The target is a polymerase nucleotidyl transferase domain-containing protein from the bacterial candidate phyla. The site spans a partly hydrophobic helix, a neighboring strand and a loop leading into another helix, with charged residues around them.

Target sequence: MTVQDKLKTEKAREIIRGGNLTYVGMFGSFAKGLQNKKSDVDILFNYNKDKKFSLFDMVDIQEQFEELLGRKVDFVPINGIKKEIKEEVLNSVIDIYGQR

Starting binder, a 125-residue nanobody: QVQLVESGGGSVQAGGSLRLSCAASGNTDSLSSMGWFRQGPGKEREGVASINIEDGTTYYTDSVKGRFTISQDNAKNTIYLQMNSLKPEDTAMYFCAGVAFLPPDEDPKSPLGYWGRGTQVTVSS

Every structure here is computed, and every verdict on binding comes from a prediction rather than a measurement. Numbering runs sequentially along each chain, not by an antibody scheme.

Initially, binder F37, S50 and W115 cover the target helix at L55, F56 and V59, while binder R45 forms a salt bridge with target E63. CDR3 reaches across to target F27, V76 and I85.

## Step 1: P111R+L112P

In CDR3, P111 rests on target V76, and L112 on target M58 and V59. Given P111R+L112P, the model would expect essentially unaltered binding, so the starting design remains the reference, the best design so far. Both new residues only graze target D74, and binder S110 loses its backbone hydrogen bond to it. The contacts don't explain why these losses cost so little.

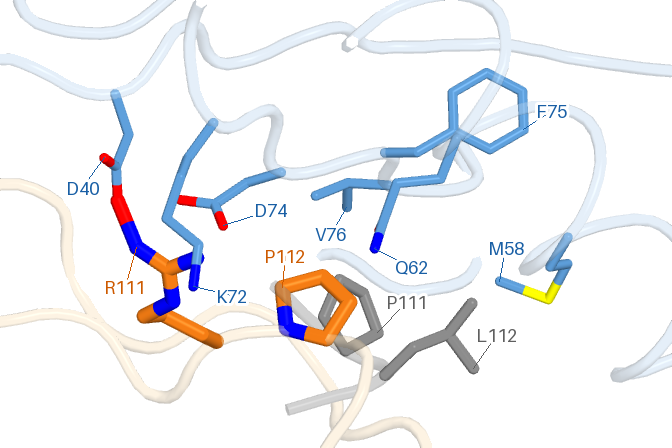
P111R+L112P near target M58, D74 and V76, with old side chains gray, new ones orange and target residues blue. Each close-up shows one of several predicted models, with close polar atoms joined by dashes; some don't hold up in repeat predictions, and the text doesn't count them.

## Step 2: Y59F+A97F

Y59 in CDR2 lies against target K52 and S54, while A97 in CDR3 brushes target L55. The Y59F+A97F variant is predicted to bind less well and is dropped. The pose shifts, putting F59 on target S54 and F56, and F97 on target L55 and V59. CDR3 gains contact with target P77 but loses interactions with K82, F27 and D74, perhaps because the added bulk displaces the binder.

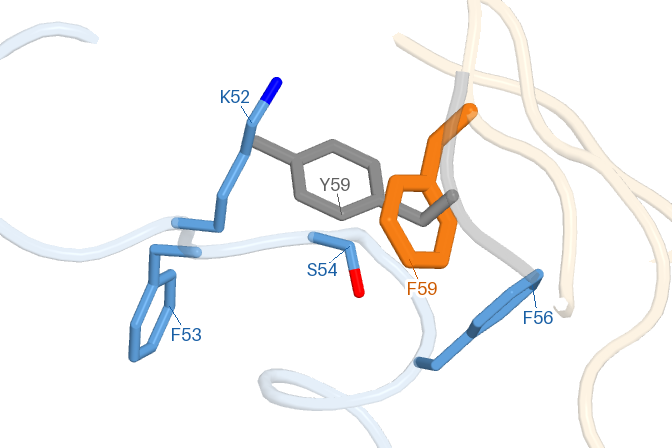
Y59F beside target K52, S54 and F56.

## Step 3: V99I+L112F

Both substitutions enlarge CDR3 residues facing the helix: V99 touches target L55 and M58, and L112 touches target M58 and V59. My guess from the prediction is that V99I+L112F weakens binding, so the reference stands. No reliable pose emerges, which leaves crowding as only a possibility.

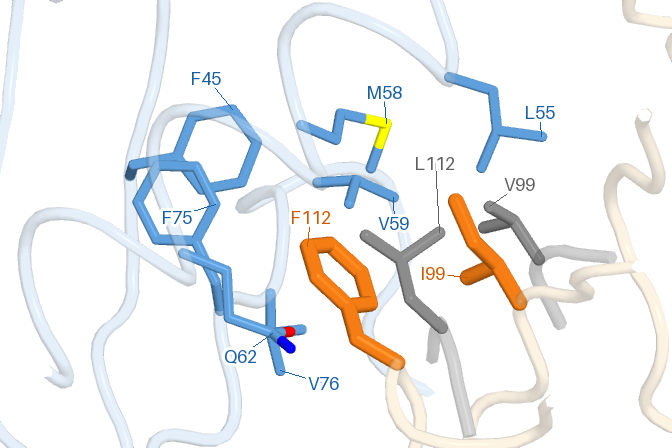
V99I+L112F near target L55, M58 and V59.

## Step 4: A97W+V99I

Binder A97 just reaches target L55, and V99 sits on target L55 and M58. With A97W+V99I, binding is expected to decrease relative to the reference, and neither is kept. The model cannot place this variant confidently. Tryptophan may be too large, though V99I, shared with step 3, could also be responsible.

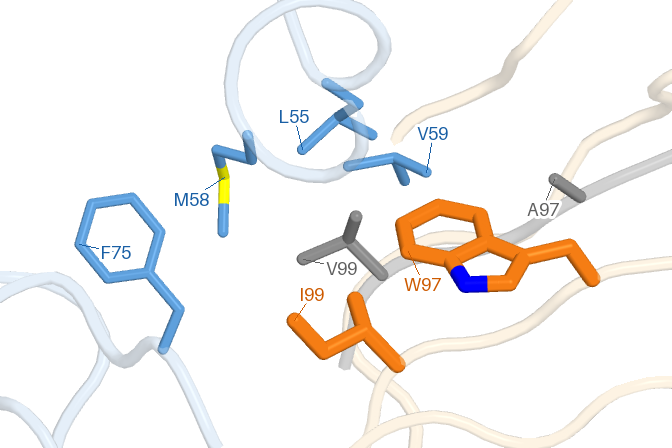
A97W+V99I near target L55, M58 and V59.

## Step 5: Y59R+A97D

This pair puts charges at binder Y59, which contacts target K52 and S54, and at A97, which skims target L55. Given Y59R+A97D, the model would expect diminished binding, so the reference stays. There is no dependable pose to inspect, but arginine near lysine and aspartate against leucine are both plausible penalties.

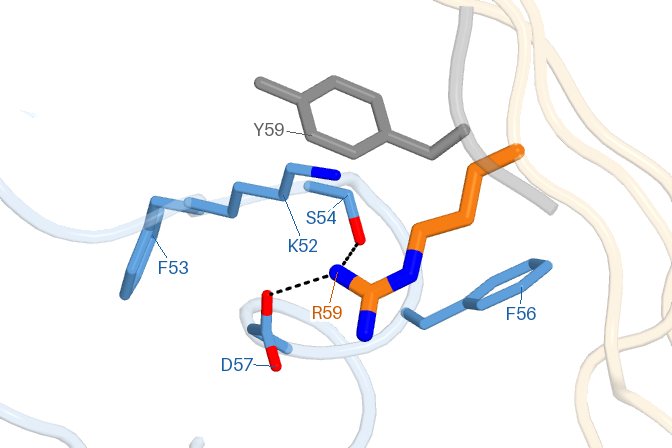
Y59R beside target K52, S54 and D57.

## Step 6: G35N+F101G

G35 in CDR1 lightly touches target L55, and F101 in CDR3 leans on target G80 and K82. G35N+F101G is predicted to leave the nanobody far less able to bind and is discarded. Its placement is uncertain. Asparagine may not fit where glycine did, and replacing the ring with glycine may loosen CDR3.

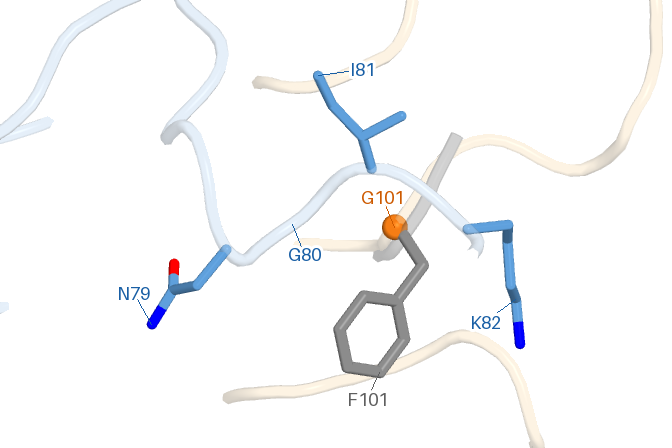
F101G beside target G80, I81 and K82.

## Step 7: P103S+P104F

Of these adjacent CDR3 prolines, P103 grazes target I85 and P104 rests on target E84. My reading of the prediction is that P103S+P104F strengthens binding, and it becomes the reference. S103 makes no persistent contact, while F104 settles on target I85. Hydrophobic burial or a freer backbone could account for the gain.

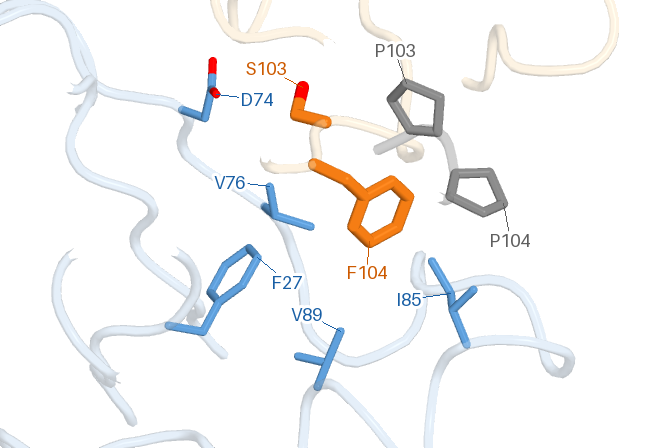
P103S+P104F near target F27, I85 and V89.

## Step 8: G35D+A97L

Binder G35 and A97 both make only glancing contact with target L55. With G35D+A97L, binding is expected to fall far below the reference, so both are dropped. No trustworthy pose results. A buried charge and extra bulk in a tight hydrophobic space are likely suspects.

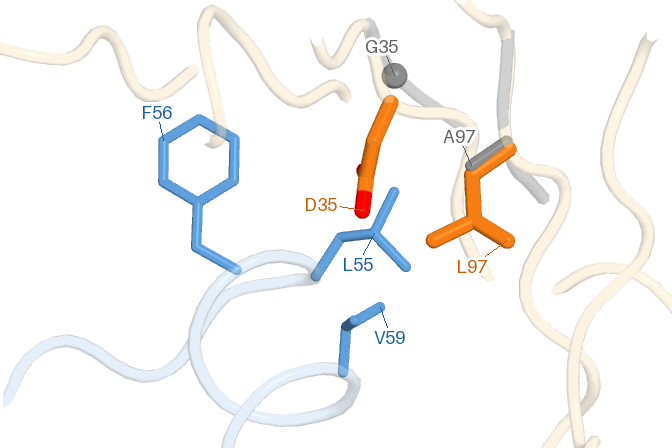
G35D+A97L near target L55, F56 and V59.

## Step 9: F101Q+F104Y

In the reference, binder F101 lies on target G80 and F104 on target I85. Given F101Q+F104Y, the model would expect improved binding, and both carry forward. Q101 contacts target G80 and K82, while Y104 contacts target I85 and E88. More polar side chains may suit this charged rim, though neither substitution is tested alone.

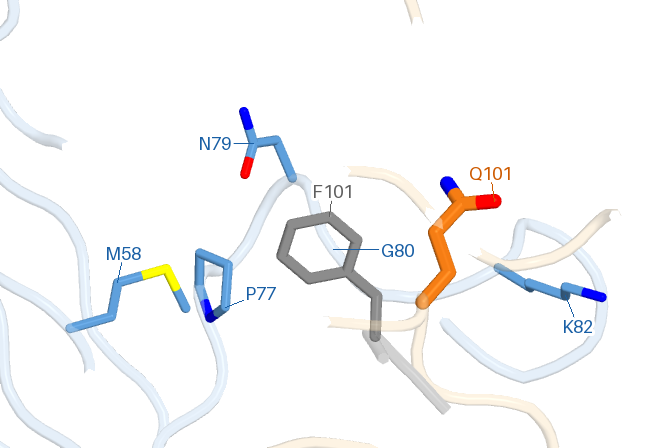
F101Q beside target N79, G80 and K82.

## Step 10: S50I

S50 in CDR2 sits against target L55 and F56. The S50I variant is predicted to be much less able to bind, so serine stays. The model finds no convincing pose. Although the neighbors are hydrophobic, there is probably too little room for a branched side chain.

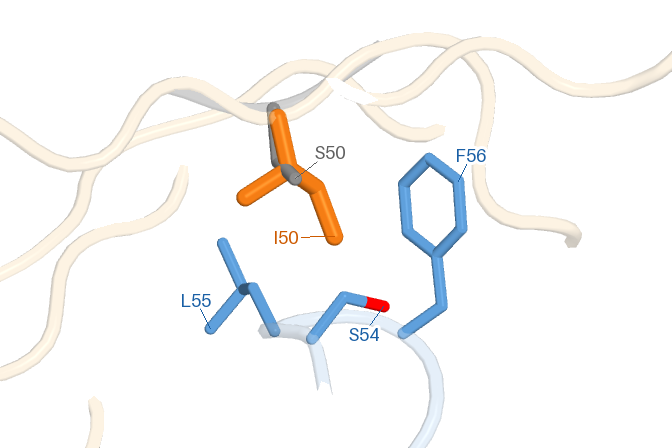
S50I beside target S54, L55 and F56.

## Step 11: G113I

G113 in CDR3 has no lasting contact with the target. Going by the model, my guess is that G113I strengthens binding, and it joins the reference. I113 covers target V59, plausibly burying exposed hydrophobic surface.

The loop also adjusts. Binder D105 meets target F27 and forms a salt bridge with target K32, although it approaches the like-charged target D42. Binder Y104 leaves target I85.

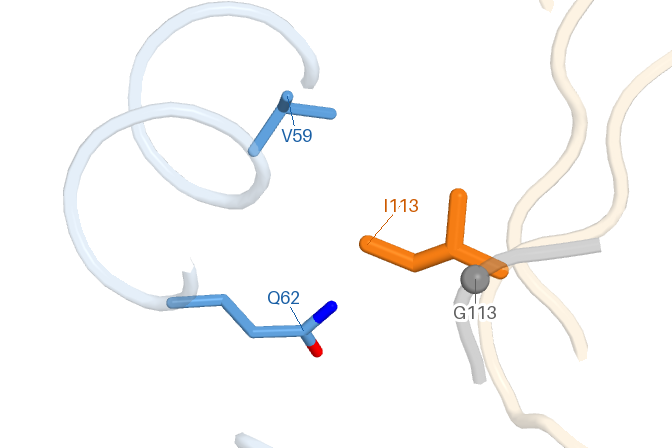
G113I beside target V59 and Q62.

## Step 12: L102Y+L112P

Binder L102 nestles among target F27, V76, I81 and I85, with backbone hydrogen bonds to target G80 and K82. Binder L112 now lies on target D74 and V76. With L102Y+L112P, binding is expected to increase, giving a new reference.

Y102 keeps the backbone bonds, trades target I81 for D74 and hydrogen-bonds to target D42. P112 lies along target D74, F75 and V76. Binder Y104 gains target F27 and I85 plus a hydrogen bond to E88, while binder Q101 loses target G80, and binder D105 loses target F27 and K32. Tyrosine seems suited to a hydrophobic pocket with an acidic edge, but proline may share the credit.

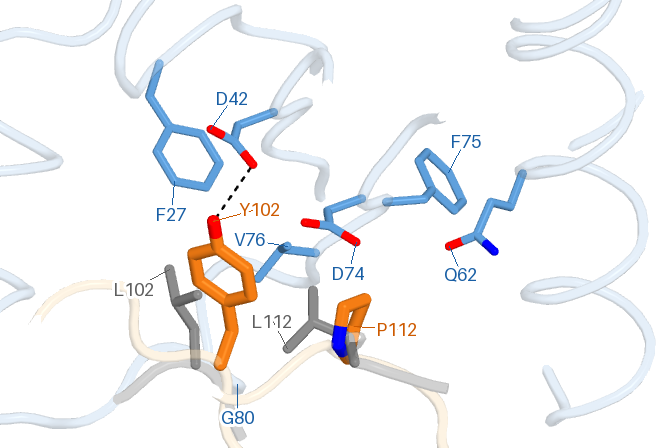
L102Y+L112P near target F27, D42, D74 and V76.

## Step 13: P111I

Binder P111 now only brushes target D74. Given P111I, the model would expect about the same binding, so proline stays. I111 is equally peripheral. Elsewhere, new hydrogen bonds to target N79 and D74 and contact with G28 may offset a lost salt bridge between binder K109 and target D40.

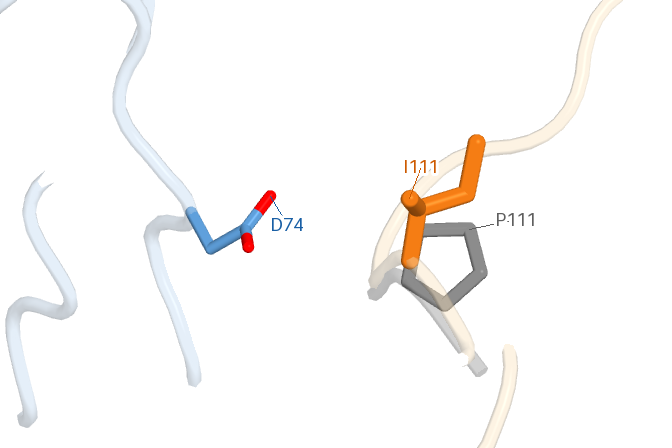
P111I beside target D74.

## Step 14: Y59S+Y102L

Binder Y59 rests on target K52 and S54, and Y102 occupies its pocket, bonded to target D42. Y59S+Y102L is predicted to leave the nanobody less able to bind, so both tyrosines remain. S59 makes only faint contacts, L102 lacks the D42 bond, and binder Y104 loses target F27 and its bond to E88. That fits a useful role for Y102, although Y59S confounds the comparison.

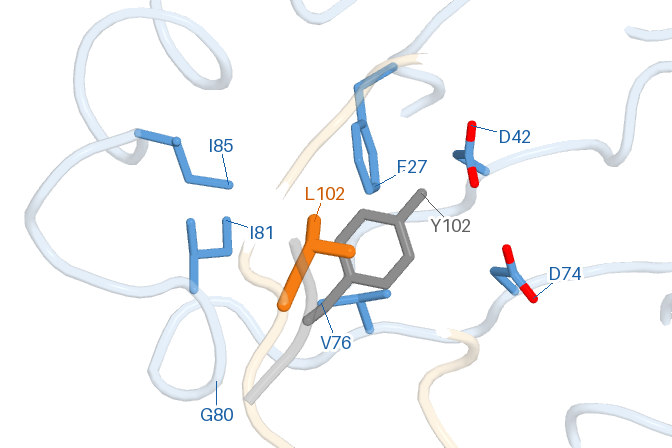
Y102L among target F27, D42, V76 and I85.

## Step 15: Q101L+I113L

Binder Q101 now skims target G80 and K82, while I113 covers target M58 and V59. My guess from the model is that Q101L+I113L leaves binding about unchanged, and the reference holds. L101 rests on target G80, and L113 keeps both helix contacts, suggesting that either aliphatic residue serves there.

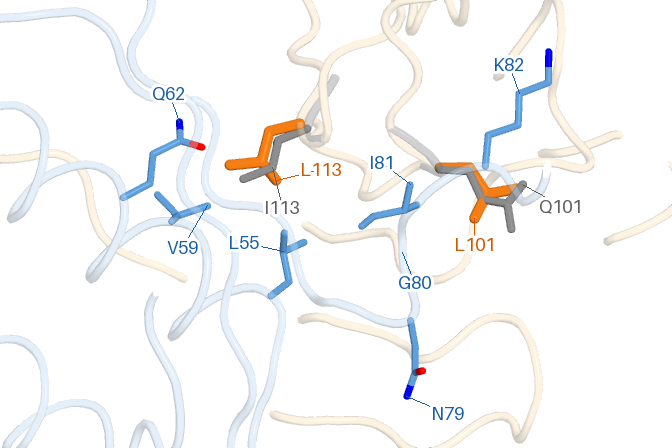
Q101L+I113L near target V59, G80 and K82.

## Step 16: G35F+Y59F

Binder G35 grazes target L55, and Y59 contacts target K52 and S54. With G35F+Y59F, binding is expected to drop sharply, and the pair is rejected. No pose is reliable, but a ring replacing glycine could well collide with the helix.

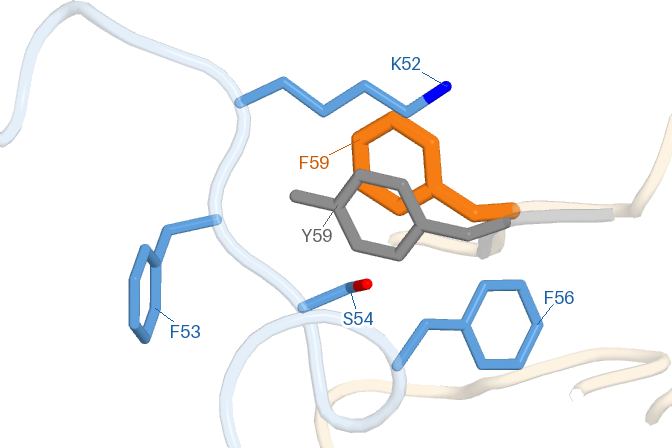
Y59F near target K52, F53, S54 and F56.

## What the target wants

The best design is the step 12 reference, carrying F101Q+L102Y+P103S+P104Y+L112P+G113I. It is predicted to bind far better than the start, with a confidently modelled interface.

Final sequence: QVQLVESGGGSVQAGGSLRLSCAASGNTDSLSSMGWFRQGPGKEREGVASINIEDGTTYYTDSVKGRFTISQDNAKNTIYLQMNSLKPEDTAMYFCAGVAQYSYDEDPKSPPIYWGRGTQVTVSS

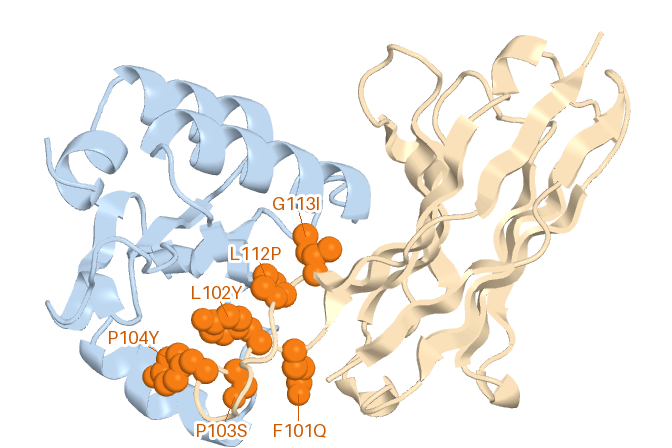
The final complex, with the target pale blue, the binder pale orange and side chains that differ from the start as orange spheres.

The predictions favor hydrophobic cover over target L55, F56, M58 and V59, supplied by binder F37, V99, W115 and an aliphatic residue at 113. In CDR3 they favor designs with tyrosines at 102 and 104, which pack around target F27 and I85 while hydrogen-bonding to target D42 and E88, respectively. Binder P112 lines the strand, and binder R45, E106 and K109 provide surrounding salt bridges. Positions 101 and 111 appear more tolerant.

The predictions disfavor bulk or charge close to target L55, so keep binder G35, S50 and A97 small. Only S50I is isolated, but every pair altering 35 or 97 also fares worse. The same holds for pairs altering binder Y59 or V99, so those are best left alone too.